User: This site on a GNAT family N-acetyltransferase from a Leptospiraceae bacterium combines charged, exposed strands with a pocket lined by aromatic and aliphatic side chains. How can a 72-residue minibinder suit both?

Target: MEIHIRTYREMLASFSERDLVCTLGQLYHRAVHAIDSAIYSDREKQAWSPEPPGLDWTQRFRDAPPWIALQKERIIGFMNLQKDAHIDLAFVDPEFQRQGISEKLYRCVEQEARNRNLNHLSVDASHIARPFFEKHGFKVLRKNRVLRNGCVLINFSLEKVLH

Starting binder: SDEEDRRRFLEFAREKFPDPEERRRFLEFAREVYPDPEEYRRYPEAPYSRYLRQLRRERPDYPDDSYPVAPL

Here is the predicted structure of the unmutated complex.
Amino acid sequence: MEIHIRTYREMLASFSERDLVCTLGQLYHRAVHAIDSAIYSDREKQAWSPEPPGLDWTQRFRDAPPWIALQKERIIGFMNLQKDAHIDLAFVDPEFQRQGISEKLYRCVEQEARNRNLNHLSVDASHIARPFFEKHGFKVLRKNRVLRNGCVLINFSLEKVLH
Amino acid sequence: SDEEDRRRFLEFAREKFPDPEERRRFLEFAREVYPDPEEYRRYPEAPYSRYLRQLRRERPDYPDDSYPVAPL
Repeated sequence: MEIHIRTYREMLASFSERDLVCTLGQLYHRAVHAIDSAIYSDREKQAWSPEPPGLDWTQRFRDAPPWIALQKERIIGFMNLQKDAHIDLAFVDPEFQRQGISEKLYRCVEQEARNRNLNHLSVDASHIARPFFEKHGFKVLRKNRVLRNGCVLINFSLEKVLH
Repeated sequence: SDEEDRRRFLEFAREKFPDPEERRRFLEFAREVYPDPEEYRRYPEAPYSRYLRQLRRERPDYPDDSYPVAPL
């Protein structure tokens, strides 16, 4: 099955923004809770995403509109790029992982960063995301301990220089 | 040279933070976060962008987190 990438704006031709935002939030929630509990415990995943994000994420998507991956009109992944060269969100549907979707999304993000003449990219990656970004030339700067909903969660600040 | 990279970095910091107190805070941030001065001085946009993002996250009502997920 072929994977298609669309911009957030392109998706609005076919989806109401309300439906799109909620669909992306539900994908985010499913992806977090599908993480192997040996890597992030059930308590950590609950603290990370206690419920699917709703319409309160509308402005987040408007400020940094994601690229969206589809298969047969099903939304199966998204990744965005903030104005300050930070990748804020990078998620793939747990049923479609390891099928090259992240690679396709990342290539769109990197190309856009180059089109904007950015000289770097940054991301705060989970244990799961870290190897993907390292494969693409990101380097770990620091390990972070982030307090979220009463739980300390570990992520890693990674950066890549764009030549 | 290392001396030339340091000079360029300080010029960058003066341009972005004309106020000496804000500039000093940025320079301290860069030293604490980036242990290799040669690399961050050559690419000053990286520590600058990270510093501004840190300031935004320190706001009391920052609604969301700073960590994307793999599963990628």

Reply: It has to pair charges in competition with water and cover nonpolar surface without stranding polar groups. The starting design sets helix 4 against the strands and its C-terminal tail in the pocket. Every structure and outcome here is computed, not measured.

User: The first step is Y43F with E45A. Binder loop residue Y43 rests on target V161, and E45, in helix 4, on target N119. Does the pair favour binding or disfavour it?

Reply: It is predicted to disfavour it, so the start remains the baseline, the best design so far. No reliable pose emerges. Losing either the hydroxyl or the carboxylate could be responsible.

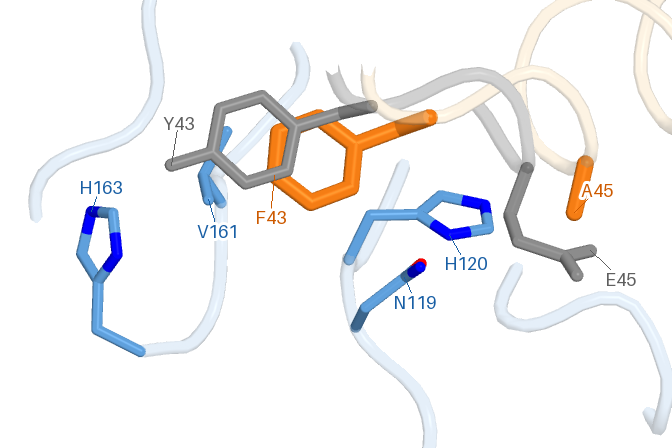
Y43F and E45A with target N119, H120, V161 and H163; old side chains are gray, new ones orange and target residues blue. In every panel, a dashed line is a polar contact in that particular model; the text follows the consensus of the predictions, so the two can differ.

User: Binder R57, in helix 4, forms a salt bridge with target D124. Is the R57Y variant a stronger binder than the baseline, or a weaker one?

Reply: A weaker one in the predictions, with its placement uncertain. Tyrosine is neutral, so the likely cost is the charge pairing with D124.

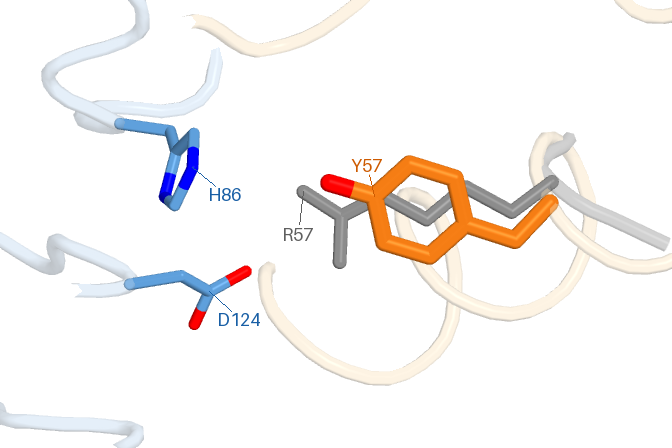
R57Y laid onto the earlier pose, with target H86 and D124.

User: Binder S49, in helix 4, grazes target D84 and H120, while tail residue V69 lies against target W48 and F91. How would S49Q with V69F change the interaction?

Reply: It is expected to weaken it, and the binder finds no dependable position. Phenylalanine may crowd the pocket, or glutamine may be too long for its place.

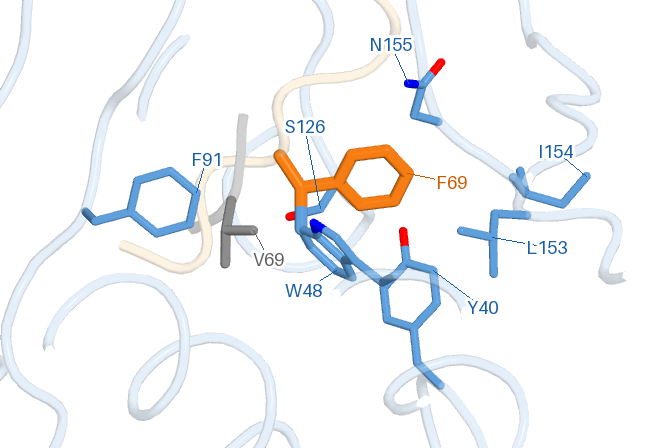
V69F with target Y40, W48, F91 and S126.

User: Next come E45M and P68G. Binder E45 touches target N119, and tail residue P68 sits on target L89, V123 and D124. Is binding diminished?

Reply: Yes, predicted binding is diminished, and the new contacts are unresolved. Glycine may loosen the tail, though its effect cannot be separated from that of E45M.

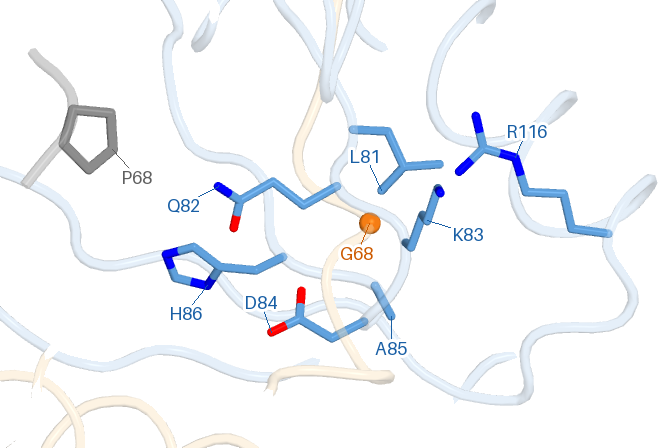
P68G laid onto the earlier pose, with target Q82, D84 and H86.

User: Binder Q54, in helix 4, has no consistent partner, and tail residue P71 meets target A31, I35 and Q97. Does Q54D with P71T reduce the binder's hold?

Reply: No, the modelled hold becomes firmer, and both mutations enter the baseline. D54 forms a salt bridge with target R142. T71 contacts target I35 and F91 and makes backbone hydrogen bonds with target A90 and V92. Elsewhere, binder E39 reaches target V161, and binder R50 comes close to the like-charged R142.

Aspartate may offset that cluster of positive charge, while threonine supplies a backbone NH that proline lacks. Either could explain the gain.

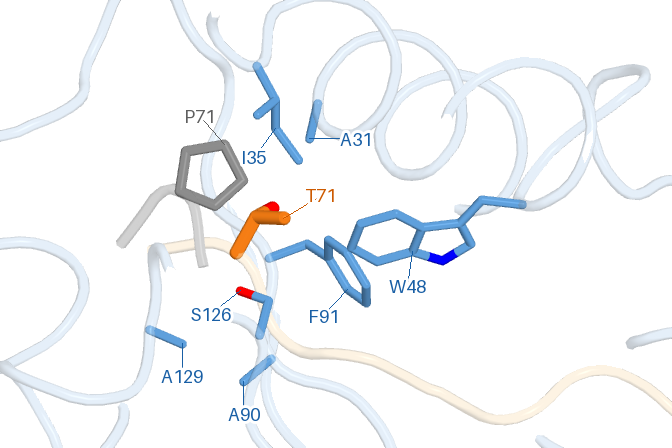
P71T with target A31, I35, A90 and F91.

User: Binder S49 still only brushes target D84 and H120, and binder R57 pairs with target D124. Does S49N with R57K favour binding or disfavour it?

Reply: The predictions favour it, and both are carried forward. N49 lies against D84 and hydrogen-bonds to its backbone and to H120. K57 keeps the salt bridge, although binder A70 loses its backbone hydrogen bond to target S126. The new amide contacts are a plausible reason, but lysine may contribute too.

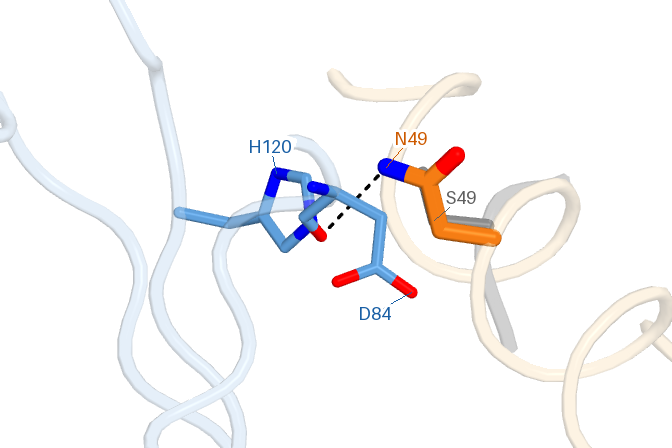
S49N with target D84 and H120.

User: Binder P68 now only skims target W48, D88, F91, D124 and S126. Does P68A make a stronger binder or a weaker one?

Reply: A far weaker one is predicted, so proline stays. There is no trustworthy pose, and proline's light contacts do not explain so large a loss.

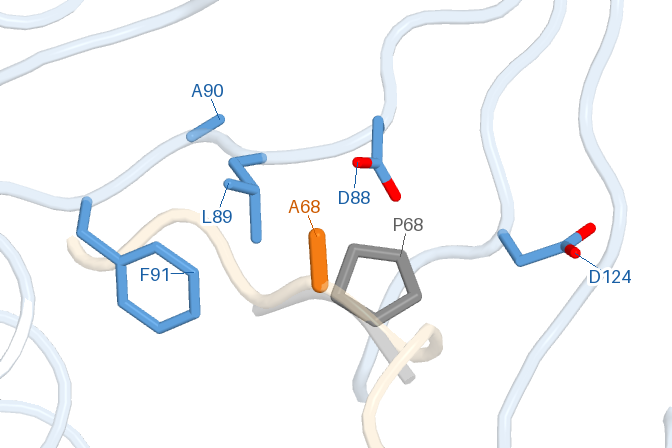
P68A with target D88, L89, A90, F91 and D124.

User: Binder E39, in helix 3, pairs with target K139 and touches target V161. Binder A46, in helix 4, rests on target H120. How would E39L with A46M change the interaction?

Reply: It is computed to strengthen it, and both join the baseline. M46 spreads across target H120, E159 and V161. L39 gives up the salt bridge and hardly reaches V161, and binder Y43 loses a hydrogen bond to target H163. Methionine's wider coverage of the strands may outweigh these losses, though this step does not isolate it.

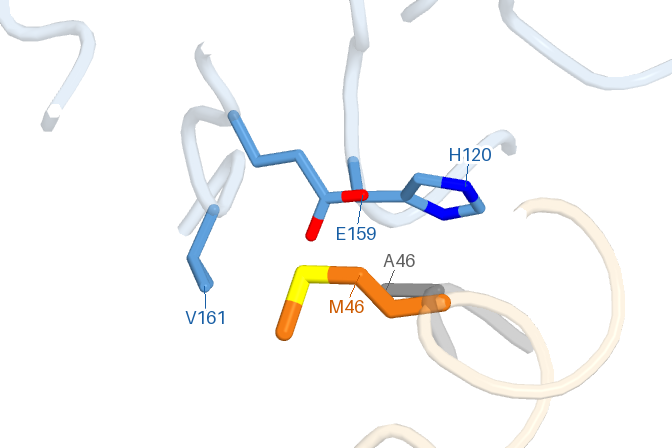
A46M with target H120, E159 and V161.

User: Binder E45 now hydrogen-bonds to target N119. Tail residue D65 pairs with target R60, and its backbone bonds to target R148. Is binding diminished by E45P with D65N?

Reply: Yes, greatly diminished in the predictions, with no settled placement. Proline removes a hydrogen-bonding side chain and constrains the backbone, while asparagine removes a charge beside target arginines. Either might do the damage.

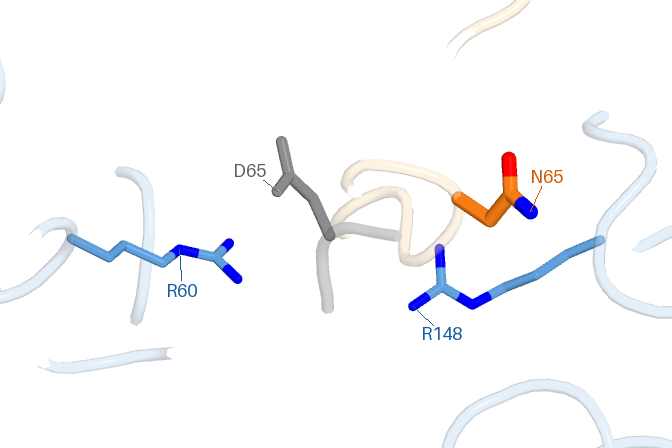
D65N laid onto the earlier pose, with target R60 and R148.

User: In the binder's tail, S66 makes glancing contact with target R60, D88 and R148. Does S66P reduce the hold?

Reply: No, the predicted hold is about the same, and the baseline keeps serine. P66 settles against target V146 and R148, while binder Y67 loses its contact with R148. The gain and loss may cancel.

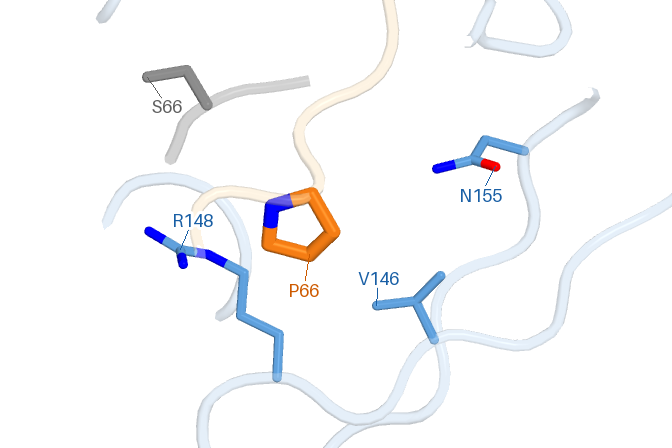
S66P with target V146, R148 and N155, the old binder laid onto the new pose.

User: Its tail neighbour Y67 lies against target W48, V146, R148 and L153. Does Y67F favour binding or disfavour it?

Reply: Neither, the predictions suggest, so tyrosine stays. F67 keeps those partners, adds target Y40, I154 and N155, and makes a backbone hydrogen bond to W48. Binder V69 trades target F91 for V123. The ring seems to matter more here than the hydroxyl.

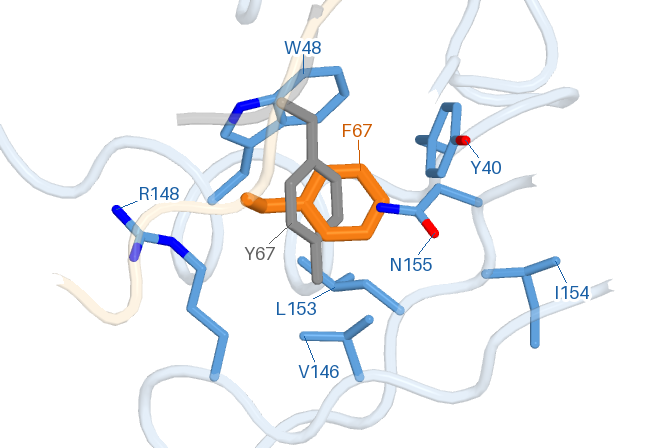
Y67F with target Y40, W48, V146, R148 and L153.

User: Binder R53, in helix 4, hydrogen-bonds to target Q82, pairs with target D84 and leans on target H86. Is the R53Q variant stronger or weaker?

Reply: Much weaker, as modelled, and its pose is uncertain. Glutamine can hydrogen-bond, but probably lacks the reach and certainly the charge that arginine brings to this patch.

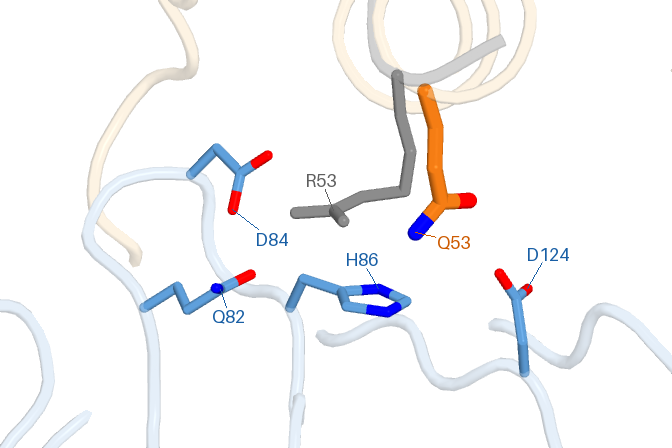
R53Q laid onto the earlier pose, with target Q82, D84, H86 and D124.

User: In the current baseline, binder P68 contacts target V123 and D124, with a backbone hydrogen bond to target S126. How would P68A change the interaction here?

Reply: It is predicted to strengthen it, and alanine is adopted. A68 sits against target W48 and S126. Binder D65 gains a salt bridge with target R148, and the backbone of binder S66 bonds to target Y28 and W48, while binder V69 leaves target F91.

The same mutation fares far worse on the earlier baseline, which differs only at binder positions 39 and 46. Those changes may seat the binder so that a more flexible tail can find new partners, but the contacts do not establish this.

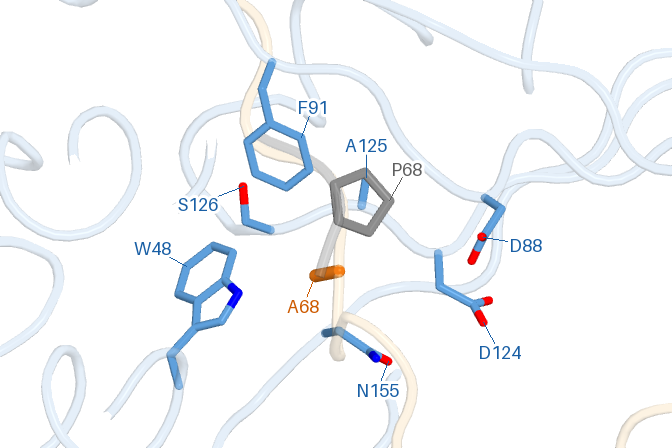
P68A with target W48, F91, D124 and S126.

User: Binder M46 covers target H120, E159 and V161, and binder R53 engages target Q82, D84 and H86. Is binding diminished by M46H with R53F?

Reply: Yes, computed binding drops sharply, without a credible pose. Phenylalanine cannot replace arginine's polar bonds, which fits the R53Q result, though histidine may also suit position 46 poorly.

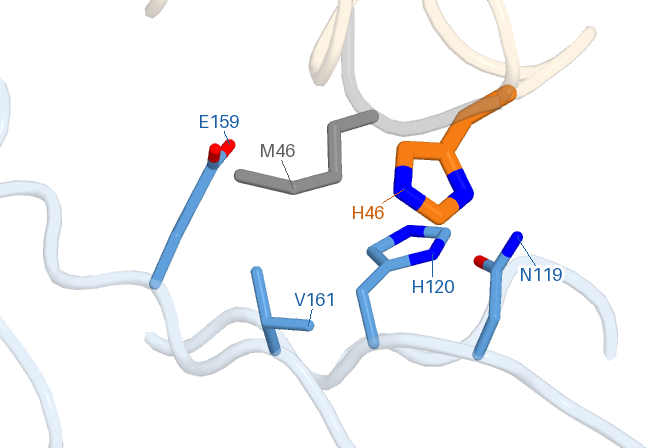
M46H laid onto the earlier pose, with target N119, H120, E159 and V161.

User: Binder loop residue Y34 rests on target L141 and E159 and hydrogen-bonds to the latter. Does Y34F reduce the hold?

Reply: Yes, the predicted hold is reduced. F34 keeps the packing but loses the hydrogen bond. Binder L39 gains contact with target V161, and binder R50 bonds to the backbone of target L158. In the tail, D65 loses its salt bridge to target R148 and S66 leaves target Y28. The hydroxyl probably helps position the binder on E159.

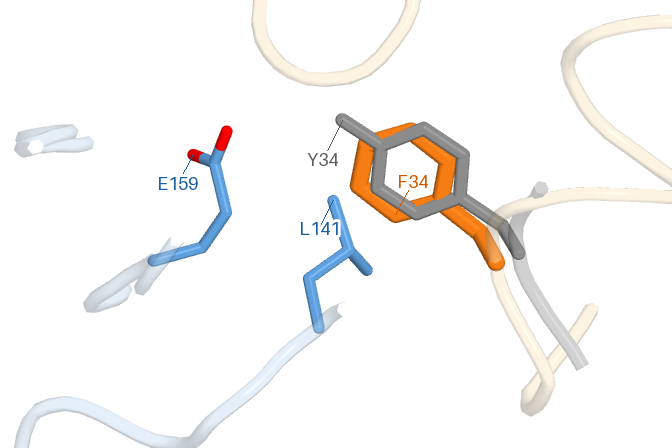
Y34F with target L141 and E159.

User: Binder R53 still meets target Q82, D84 and H86. Tail residue D64 pairs with target R148, and its backbone bonds to target R60. Does R53H with D64R favour binding or disfavour it?

Reply: It strongly disfavours predicted binding. H53 retains only H86, and R64 scarcely reaches R148. Binder A70 gains a backbone bond to target S126 and binder L72 meets target A90 and S102, but binder D65 and S66 lose their bonds to target R148 and Y28, respectively. Both mutations remove salt bridges, so both may contribute.

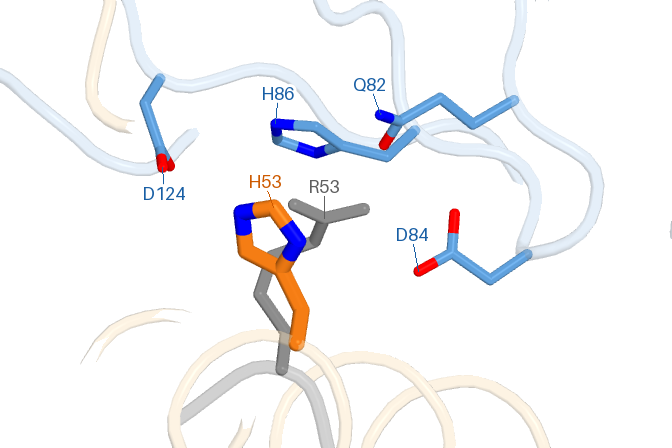
R53H with target Q82, D84, H86 and D124.

User: Which design is best overall?

Reply: The one carrying E39L, A46M, S49N, Q54D, R57K, P68A and P71T. It is predicted to bind far better than the start, with a confidently modelled interface.

Its sequence: SDEEDRRRFLEFAREKFPDPEERRRFLEFAREVYPDPELYRRYPEMPYNRYLRDLRKERPDYPDDSYAVATL

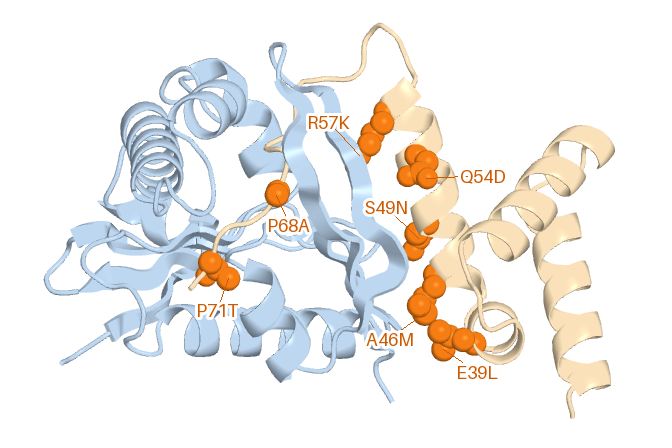
The final complex, with the target pale blue, the binder pale orange and side chains that differ from the start as orange spheres.

User: What does this target want from a binder?

Reply: Along binder helix 4, the predictions favour matched charges: arginine at 53 for target D84, and a positive side chain at 57 for target D124. Binder R50 and R56 also pair with target acids, though neither is varied. Nearby, binder position 34 prefers tyrosine, with its hydroxyl on target E159. The favoured design also has methionine at 46 across the strands, asparagine at 49 by target H120 and aspartate at 54 facing target R142, each introduced alongside another mutation.

In the tail, it has acids at 64 and 65 near target R148 and an aromatic ring at 67, where tyrosine and phenylalanine fare alike. Binder V69 and T71 fill the pocket while pairing backbones with the target, V69 with D124 and S126, and T71 with A90. Alanine at 68 is favoured only with L39 and M46 present.

The predictions argue against removing the charge at binder 53 or 57 or the hydroxyl at 34. On less direct evidence from paired mutations, they also discourage replacing the acids at 45, 64 and 65, or placing glycine at 68 or a bulky ring at 69.